# Refining an antibody against a DUF2505 protein

The target is a DUF2505 domain-containing protein from Actinopolyspora.

Target sequence: MHNGNLRRMTRRIEHHSMSRRPAARIHAALTDADCLRERLGAAKDGTAEVVSHTVTEHETRFQLRQRLPEGELPTVIRGVLGGAPLLERSESWRVREEGHFVGEVAATLRRVPSTITGSLWLRDLTPAERSVPEGASEEERPRISEFALRGEVAVHLPFLSERAEELLAGQLELVIEREREIIADWLRRGG

Starting antibody Fv (heavy chain H: and light chain L:, each numbered sequentially; unprefixed residues are the target's): VH: QVQLVQSGAEVKKPGSSVKVSCKSSGGSIKRDIFSWVRQAPGQGLDWMGGIRPILGYKAYAQKFQGRVTISADIFSNTAYMELNSLTSEDTAVYFCARARKNQYGYSMDVWGQGTTVTVSS VL: QSALTQPPAVSGTPGQRVTISCSGSDSDIEYYFINWYQQFPGTAPKLLIYSDDKRPSVVPDRFSGSKSGTSASLAISGLQSEDEAEYYCAAQEGYSPTAVFGGGTQLTVL

In silico complex, binder last:
């Protein structure tokens, strides 16, 4: 129902996951330039790249060009793109305190008028937040860290905005999951 | 509700290849991980590799790297595993399994019935 | 090569509690979530425990999992003859579909 006087909600994207690894180890992989290249190296056409990467005492900031899977995009959009969408992405991470990191992401699709934004956090859970496994003593609460993203997608196309936003949001959530999987493999290999 | 049905038993000669199919009913294979696990007679479970069909992402166990190809066809809702250069040591039951993600990780919560592959001269 | 080590066999009598251990060859087991699978002869494995200590609703609550730093355990309380099976632990990184299985433990109910 499109009543032009109501604010049209953008499509939300969300991700939440847990790990037994310390947040600092995950943050190092998330922001590592070689790990970024490995995540981007999944693209076939050589257009994917780390455009910039800067590190200061309190912040790591990078810009990427990244191909997305073609997936479930509407046929008319796939026709306009001529292939897998190219995402232009800017991401930054700040250290809040030991074991607690916050980040921001902004992105657009080339050739599709779009706005993608997100807030990120990565932190070790406190001992009080950790569950006690069955059979384990409370003194041996396993380490857990959490990673979360909350974001929004808007696509500015006549007649197709809501469907395009929905499909793009779904694809972005899968890309987030794929990147988490690649990061996990990177860490398992000693990276 | 989801069920995985695998292709039937196969008898193969050394040096040949086998391709096992795994069709999902009751749900799309698109967003899950599909793994292949084999079990030689009297032996344990041996993870071979997996695929997430919507993304095309694949992982292979080092032991099988270069000999195994895992693929999926989202349209037919079917995953495939092809193993090349067979030897008698590849005689085993080959299982497919759906690995579903929760916030803590993956687990293989649905398994196919298994496909017996016998490699003999 | 990282491998998960399980005792090859354990036994118990009906009503007893038994445990099956699972340990890694290196210190990295603390970074994985451990799943447990049950397999009866001639059948496919079945998920018993996931994410160290979570139980699917169809699995009786006498099955429980735990992990302490360097090892994981499956506990079966109130042992029943139907529990006679082979049990596998598997290690999975929280974000990776890659899995490594233990060698398996045959449980015999006497």
């Amino acid at each position: 129902m499109h009543n032009g006087n109501l604010r049209r909600m953008t499509r939300r994207i969300e991700h939440h996951s847990m790990s037994r690894r310390p947040a600092a180890r995950i943050h190092a992989a998330l922001t590592d330039a070689d790990c970024l290249r490995e995540r981007l190296g999944a693209a076939k056409d050589g257009t994917a790249e780390v455009v910039s990467h800067t590190v200061t005492e309190h912040e790591t900031r990078f810009q990427l060009r990244q191909r997305l899977p073609e997936g479930e995009l509407p046929t008319v959009i796939r026709g306009v793109l001529g292939g897998a969408p190219l995402l232009e992405r800017s991401e930054s991470w700040r250290v809040r305190e030991e074991g607690h990191f916050v980040g921001e992401v902004a992105a657009t699709l080339r050739r599709v008028p779009s706005t993608i934004t997100g807030s990120l956090w990565l932190r070790d859970l406190t001992p009080a937040e950790r569950s006690v496994p069955e059979g384990a003593s409370e003194e041996e609460r396993p380490r857990i860290s959490e990673f979360a993203l909350r974001g929004e997608v808007a696509v500015h196309l006549p007649f197709l905005s809501e469907r395009a936003e929905e499909l793009l949001a779904g694809q972005l959530e899968l890309v987030i999951e794929r990147e988490r999987e690649i990061i996990a493999d990177w860490l398992r290999r000693g990276g | 509700q989801v069920q995985l049905v695998q292709s039937g038993a196969e008898v193969k000669k050394p040096g040949s290849s086998v391709k096992v199919s795994c069709k999902s009913s009751g749900g799309s294979i698109k967003r899950d991980i599909f793994s292949w696990v084999r079990q030689a007679p009297g032996q344990g479970l041996d993870w071979m590799g997996g695929i997430r069909p919507i993304l095309g992402y694949k992982a292979y166990a080092q032991k099988f790297q270069g000999r195994v190809t895992i693929s999926a066809d989202i349209f037919s809702n079917t995953a495939y595993m092809e193993l090349n250069s067979l030897t008698s040591e590849d005689t085993a039951v080959y299982f497919c399994a759906r690995a579903r993600k929760n916030q803590y990780g993956y687990s293989m919560d649905v398994w196919g019935q298994g496909t017996t592959v016998t490699v003999s001269s | 090569q990282s491998a998960l080590t399980q005792p090859p066999a354990v036994s118990g009598t009906p009503g007893q509690r038994v445990t099956i251990s699972c340990s890694g060859s290196d210190s990295d087991i603390e970074y994985y979530f451990i799943n447990w699978y049950q397999q009866f002869p001639g059948t496919a494995p079945k998920l018993l425990i996931y994410s160290d200590d979570k139980r699917p609703s169809v699995v009786p609550d006498r099955f429980s999992g735990s992990k302490s730093g360097t090892s994981a355990s499956l506990a079966i309380s109130g042992l029943q003859s139907e529990d006679e099976a082979e049990y596998y632990c598997a290690a999975q990184e929280g974000y990776s579909p890659t899995a490594v299985f233990g060698g398996g433990t045959q449980l015999t109910v006497l």

Nothing here was measured: all structures and changes in binding are computed predictions.

## Candidate 1

H:Tyr57Met replaces a CDR-H2 ring that packs on Ile182 and hydrogen-bonds to Asp185; L:Phe33Asp replaces a CDR-L1 ring lying against Ser19 and Arg20. The binder's predicted grip is greatly loosened, so the start remains the running best. No reliable pose emerges, and losing either ring could be responsible.

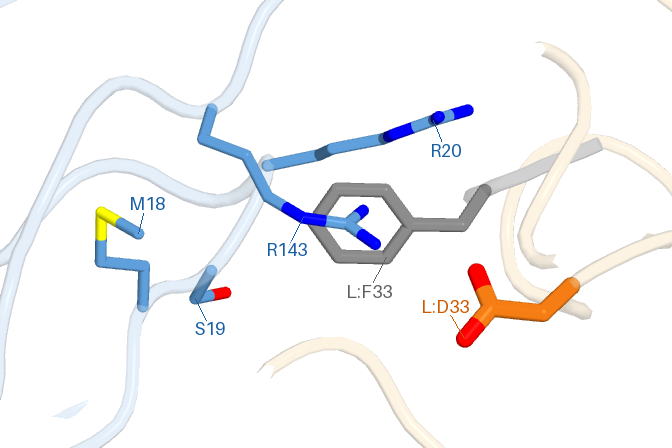
L:Phe33Asp near Met18, Ser19, Arg20 and Arg143, with the old side chain gray, the new orange and target residues blue. Each close-up shows one of several predicted models, with close polar atoms joined by dashes; some don't hold up in repeat predictions, and the text doesn't count them.

## Candidate 2

H:Tyr57Arg revisits the Ile182 and Asp185 contact, alongside H:Lys101Arg, which grazes His15–Ser17 and Glu177, and L:Gly94Ser, which has no regular partner. Predicted binding verdict: improved, making this the running best. H:Arg57 forms a salt bridge with Glu181, while the other two add no contacts. Positive charge probably suits this acidic helix, even though H:Tyr106 loses Glu181 and H:Arg31 loses Glu72.

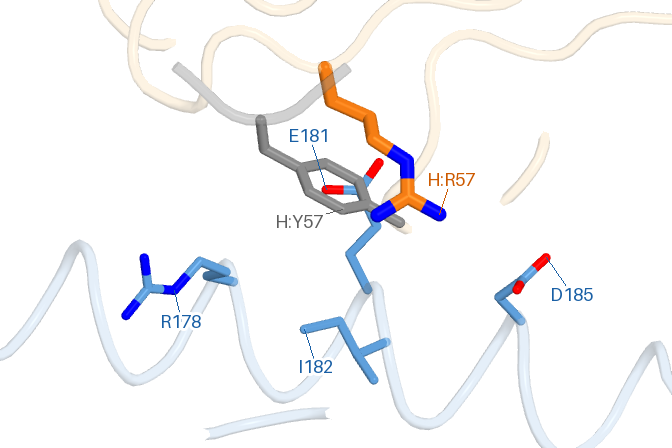
H:Tyr57Arg near Arg178, Glu181, Ile182 and Asp185.

## Candidate 3

L:Tyr31Asn alters a contact with Arg21, and L:Asp52Ser a salt bridge with Arg20. L:Tyr95Phe changes a CDR-L3 ring that touches His15, Arg180 and Glu181 and hydrogen-bonds to Ser17. The variant shows poorer predicted binding and is dropped. L:Asn31 still meets Arg21, but the salt bridge and hydrogen bond are gone, which may explain the decline.

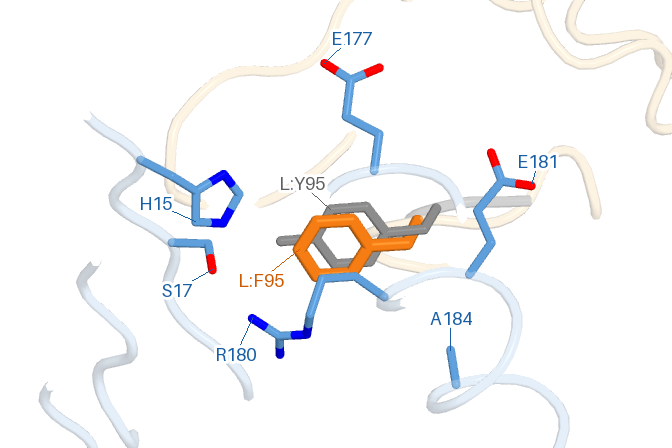
L:Tyr95Phe near His15, Ser17, Arg180 and Glu181.

## Candidate 4

H:Leu55Ser shrinks a residue brushing Leu174 and Arg178, and L:Tyr31Gly removes the ring on Arg21. For this variant, the modelled interface binds worse. H:Ser55 hydrogen-bonds to Glu181, but L:Gly31 hardly reaches Arg21. One exposed hydrogen bond probably cannot repay the lost bulk.

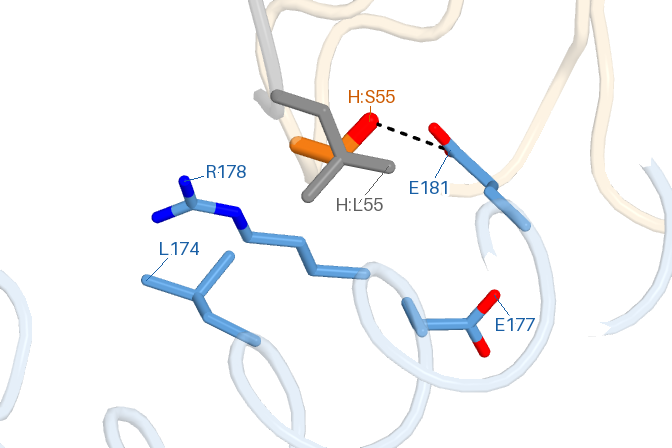
H:Leu55Ser near Leu174, Glu177, Arg178 and Glu181.

## Candidate 5

H:Arg31Val, L:Tyr32Glu and L:Ser96His change light contacts with the Leu174 region, Arg20 and Arg188, and Glu181, respectively. L:Phe33Tyr adds a hydroxyl to the ring on Met18–Arg20. Once these are introduced, the predicted interaction weakens sharply. Without a trustworthy pose, the cause is unclear.

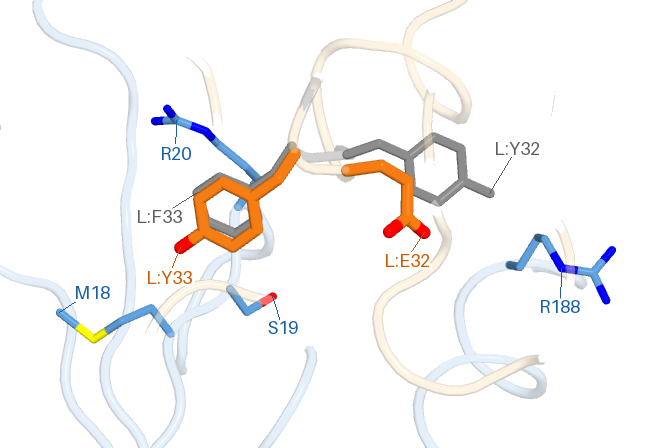
L:Phe33Tyr and L:Tyr32Glu, laid onto the earlier pose, near Met18–Arg20 and Arg188.

## Candidate 6

H:Arg101Asp and L:Glu30Arg reverse two peripheral charges, the first by His15–Ser17 and Glu177, the second by Arg20. The pair probably impairs binding, the prediction says. H:Asp101 loses touch with the target, and L:Arg30 only skims Arg20. Each now sits near a like charge, so repulsion is plausible.

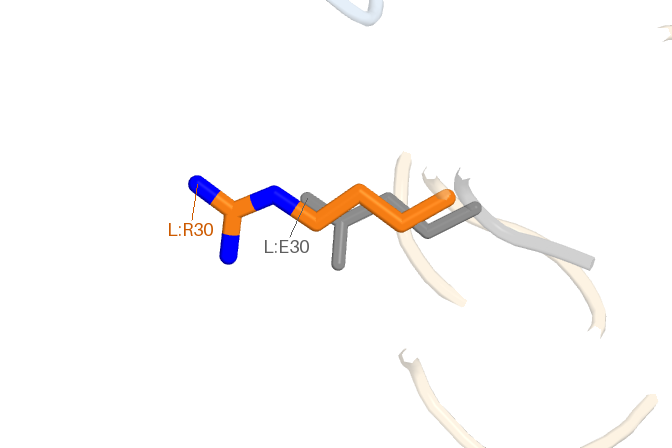
L:Glu30Arg, with no target residue close enough to draw.

## Candidate 7

The binder is altered by H:Leu55Phe, where leucine brushes Leu174 and Arg178, and L:Pro97Leu, where proline grazes Glu181. Its predicted grip is thereby tightened, and this becomes the running best. H:Phe55 spreads across Leu174, Glu177, Arg178 and Glu181, and L:Leu97 packs on Glu181. Both probably bury more of the helix, whose long charged side chains offer nonpolar stems to lean on.

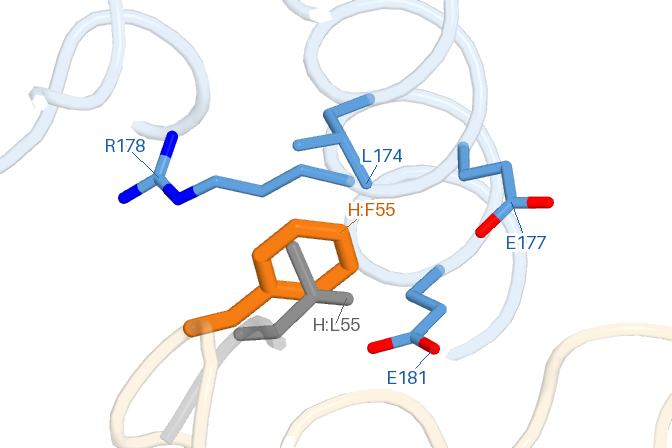
H:Leu55Phe near Leu174, Glu177, Arg178 and Glu181.

## Candidate 8

H:Ile54Asn changes a contact with Leu174, and H:Arg57Lys the salt bridges to Glu181 and Asp185. H:Gln103His affects hydrogen bonds to His16 and Met18, and L:Tyr31Thr the packing on Arg21. Computed binding verdict: much worsened. H:Lys57 keeps both bridges, H:His103 still bonds to the strand and L:Thr31 still meets Arg21. However, H:Asn54 barely reaches Leu174, and H:Phe55 loses Glu177 and Glu181, suggesting that charge pairing cannot make up for thinner packing.

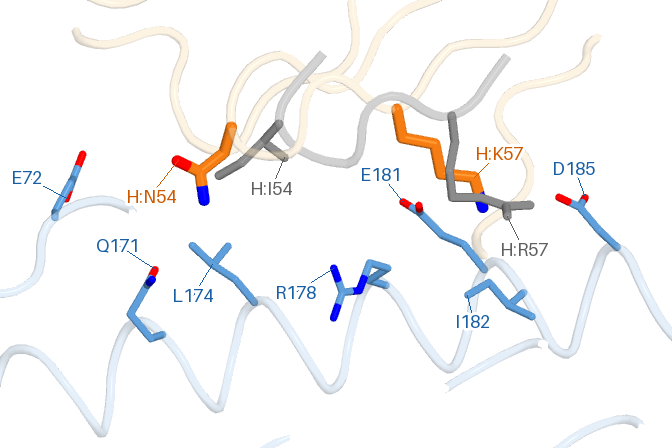
H:Arg57Lys and H:Ile54Asn near Leu174, Glu181, Ile182 and Asp185.

## Candidate 9

H:Phe55Leu and H:Arg57Leu replace the ring on the helix and the bridges to Glu181 and Asp185. With them come L:Asp28Gly, out of contact, and L:Tyr32Trp, at the edge of Arg20 and Arg188. The variant shows poorer modelled binding. Both leucines pack on the helix, but neither can pair with its acids, the likeliest cost.

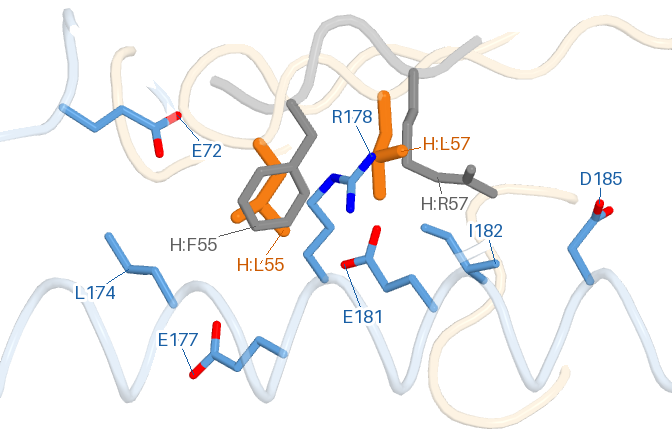
H:Phe55Leu and H:Arg57Leu near Leu174, Arg178, Glu181 and Asp185.

## Candidate 10

H:Arg52Glu reverses a charge bridging Glu177 and Glu181, while L:Glu93Asp shortens a salt-bridge partner of Arg21. The interface is predicted to bind far worse, and no dependable pose is found. An acid facing two glutamates is the obvious suspect, though the shorter aspartate may contribute.

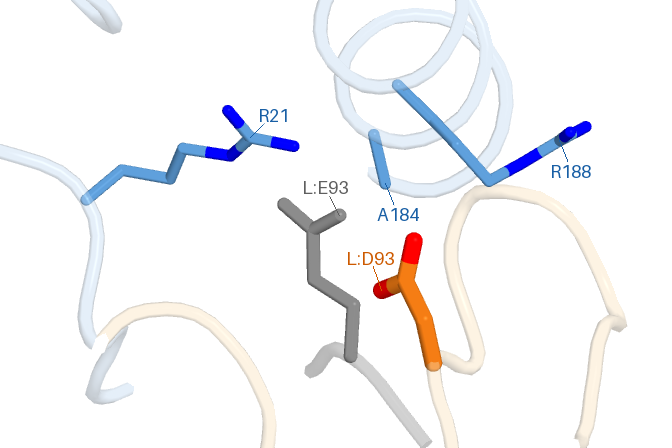
L:Glu93Asp, laid onto the earlier pose, near Arg21, Ala184 and Arg188.

## Candidate 11

H:Arg57Tyr gives up the charge facing Glu181 and Asp185, and L:Tyr95Lys replaces the ring against Ser17, Glu177, Arg180 and Glu181. With both introduced, the computed interaction weakens greatly, leaving no credible pose. The start tolerated H:Tyr57, so suspicion falls more on a flexible, positive lysine beside Arg180.

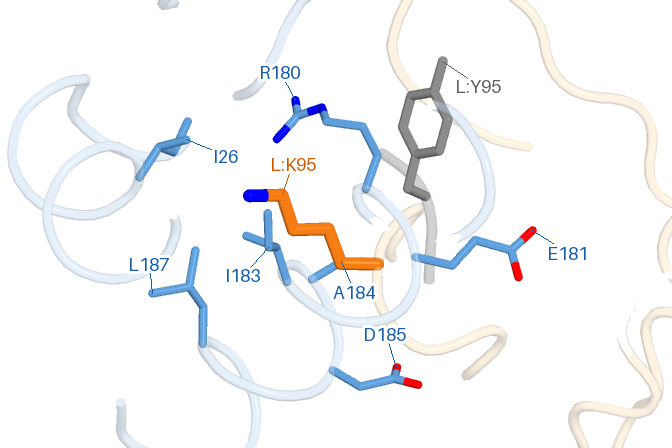
L:Tyr95Lys, laid onto the earlier pose, near Arg180, Glu181 and Ala184.

## Candidate 12

L:Tyr31Asp replaces the ring on Arg21, and L:Thr98His a residue that packs on and hydrogen-bonds to Arg188. The pair probably improves binding, by the prediction, and gives a new running best. L:His98 preserves threonine's contacts, while L:Asp31 gains salt bridges to Arg21 and Arg143. Charge is the likely benefit, something asparagine, glycine and threonine could not offer here.

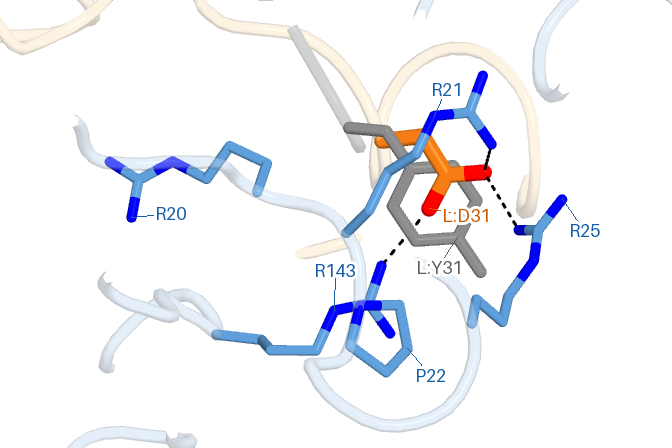
L:Tyr31Asp near Arg20, Arg21 and Arg143.

## Candidate 13

H:Lys30Arg and H:Arg57Asn alter salt bridges, the first to Glu72, the second to Glu181 and Asp185. H:Tyr104Phe changes the ring on Met18 and Ile144, and L:Tyr32His one grazing Arg20. The binder's predicted grip is loosened. The new rings keep the old contacts, but H:Arg30 only brushes Glu72 and H:Asn57 manages just a hydrogen bond to Glu181. The missing bridges probably matter most.

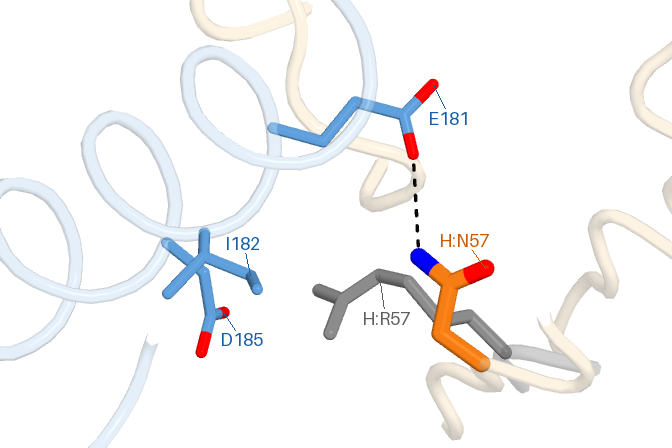
H:Arg57Asn near Glu181, Ile182 and Asp185.

## Candidate 14

H:Arg31Lys changes contacts with Glu72 and Leu174, and L:Asp52Ser the bridge to Arg20. L:Tyr95Gln replaces the ring spanning strand and helix, and L:Leu97Phe a slight contact with Glu181 and Asp185. Predicted binding verdict: worsened. The bridges to Glu72 and Arg20 vanish, and L:Phe97 adds nothing. L:Gln95 hydrogen-bonds to the Met18 backbone but loses His15, Glu177 and Glu181. Any of these losses could contribute.

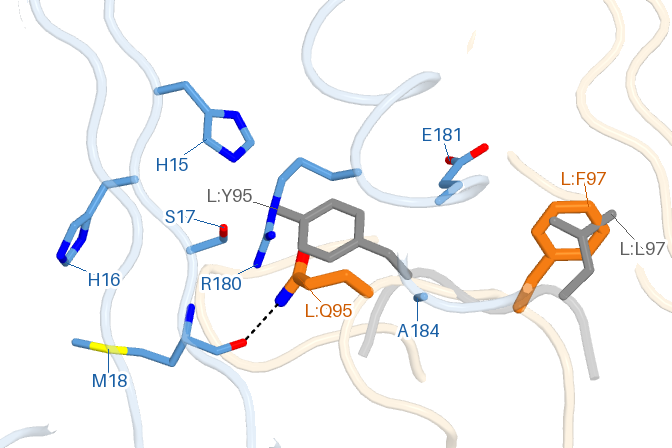
L:Tyr95Gln and L:Leu97Phe near Ser17, Met18, Arg180 and Glu181.

## Candidate 15

H:Gln103Glu changes a CDR-H3 residue bonded to His16 and Met18. H:Met108Phe lies away from the target, and L:Tyr32Ala trims a ring skimming Arg20. The variant shows essentially unchanged predicted binding, so the running best stays. H:Glu103 loses the His16 bond but keeps the backbone-to-backbone bond with Met18, which may be the contact that counts.

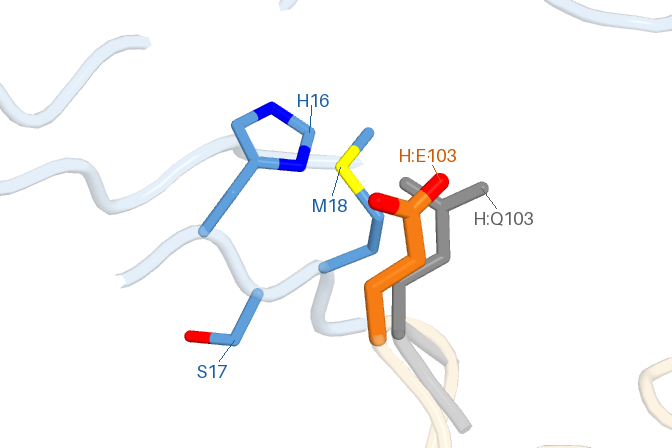
H:Gln103Glu near His16, Ser17 and Met18.

## Candidate 16

H:Lys30Val removes a bridge to Glu72, H:Phe55Leu shrinks the ring on the helix, and L:Phe33Tyr modifies the ring on Met18–Arg20. The modelled interface binds far worse. The antibody adopts a different pose, with H:Val30 on Leu167, H:Leu55 on Leu174 alone and L:Tyr33 bonded to Arg143. Disturbing several anchors together may have dislodged it.

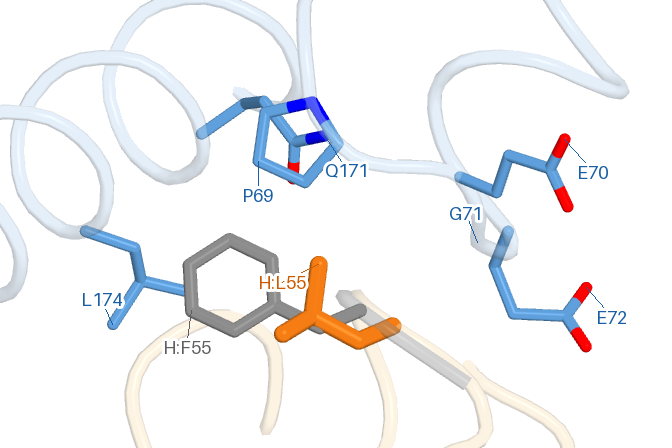
H:Phe55Leu, with the old binder laid onto the new pose, near Pro69, Glu72 and Leu174.

## Candidate 17

H:Ile33Val and H:Pro53Val change residues without regular target contact, and L:Tyr32Ala again trims the ring near Arg20. L:Tyr95Trp enlarges the ring against His15, Ser17, Glu177, Arg180 and Glu181. Once they are introduced, the predicted interaction strengthens, making this the running best. L:Trp95 keeps all those partners and adds a hydrogen bond to Ser17, although H:Arg101 loses a bridge to Glu177. A broad ring with a hydrogen-bond donor probably fits well, but the valines could also help by shaping their loops.

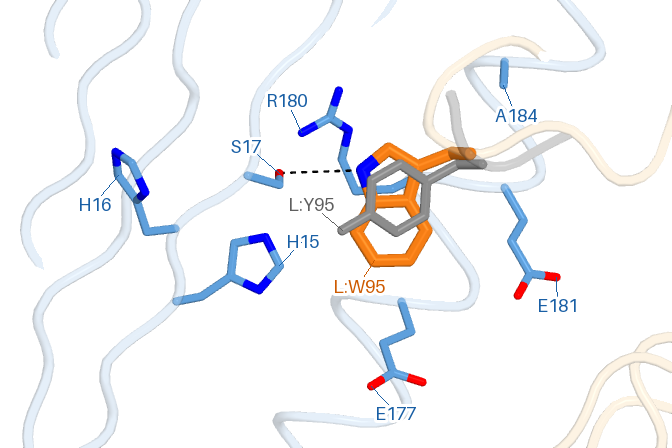
L:Tyr95Trp near His15, Ser17, Glu177, Arg180 and Glu181.

## What the target wants

Candidate 17 is the best overall, carrying the replacements of candidates 2, 7, 12 and 17. It is predicted to bind far better than the start, with a confidently modelled interface.

Final sequence: VH: QVQLVQSGAEVKKPGSSVKVSCKSSGGSIKRDVFSWVRQAPGQGLDWMGGIRVIFGRKAYAQKFQGRVTISADIFSNTAYMELNSLTSEDTAVYFCARARRNQYGYSMDVWGQGTTVTVSS VL: QSALTQPPAVSGTPGQRVTISCSGSDSDIEDAFINWYQQFPGTAPKLLIYSDDKRPSVVPDRFSGSKSGTSASLAISGLQSEDEAEYYCAAQESWSLHAVFGGGTQLTVL

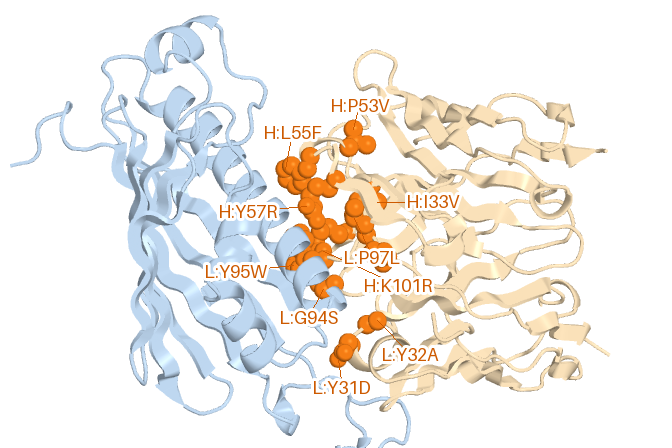
The final complex, target pale blue and binder pale orange, with side chains that differ from the start as orange spheres.

Every candidate combined replacements, so preferences at single positions are inferences. Against the helix, the predictions favor positive charge at H:Arg52 and H:Arg57 for Glu177 and Glu181, with nonpolar bulk at H:Ile54 and H:Phe55 over Leu174. The basic loops call for acids: L:Glu30, L:Asp31, L:Asp52 and L:Glu93 pair with Arg20, Arg21 and Arg143.

Between these regions, the predictions favor a large, hydrogen-bonding aromatic at L:Trp95, rings at L:Phe33 and H:Tyr104 over Met18 and Ile144, and the backbone bond from H:Gln103 to Met18. The ring at L:Tyr32 appears dispensable. They argue against placing like charges together, trading salt bridges for neutral contacts, shrinking the rings at H:Phe55 and L:Trp95, or making L:Phe33 more polar.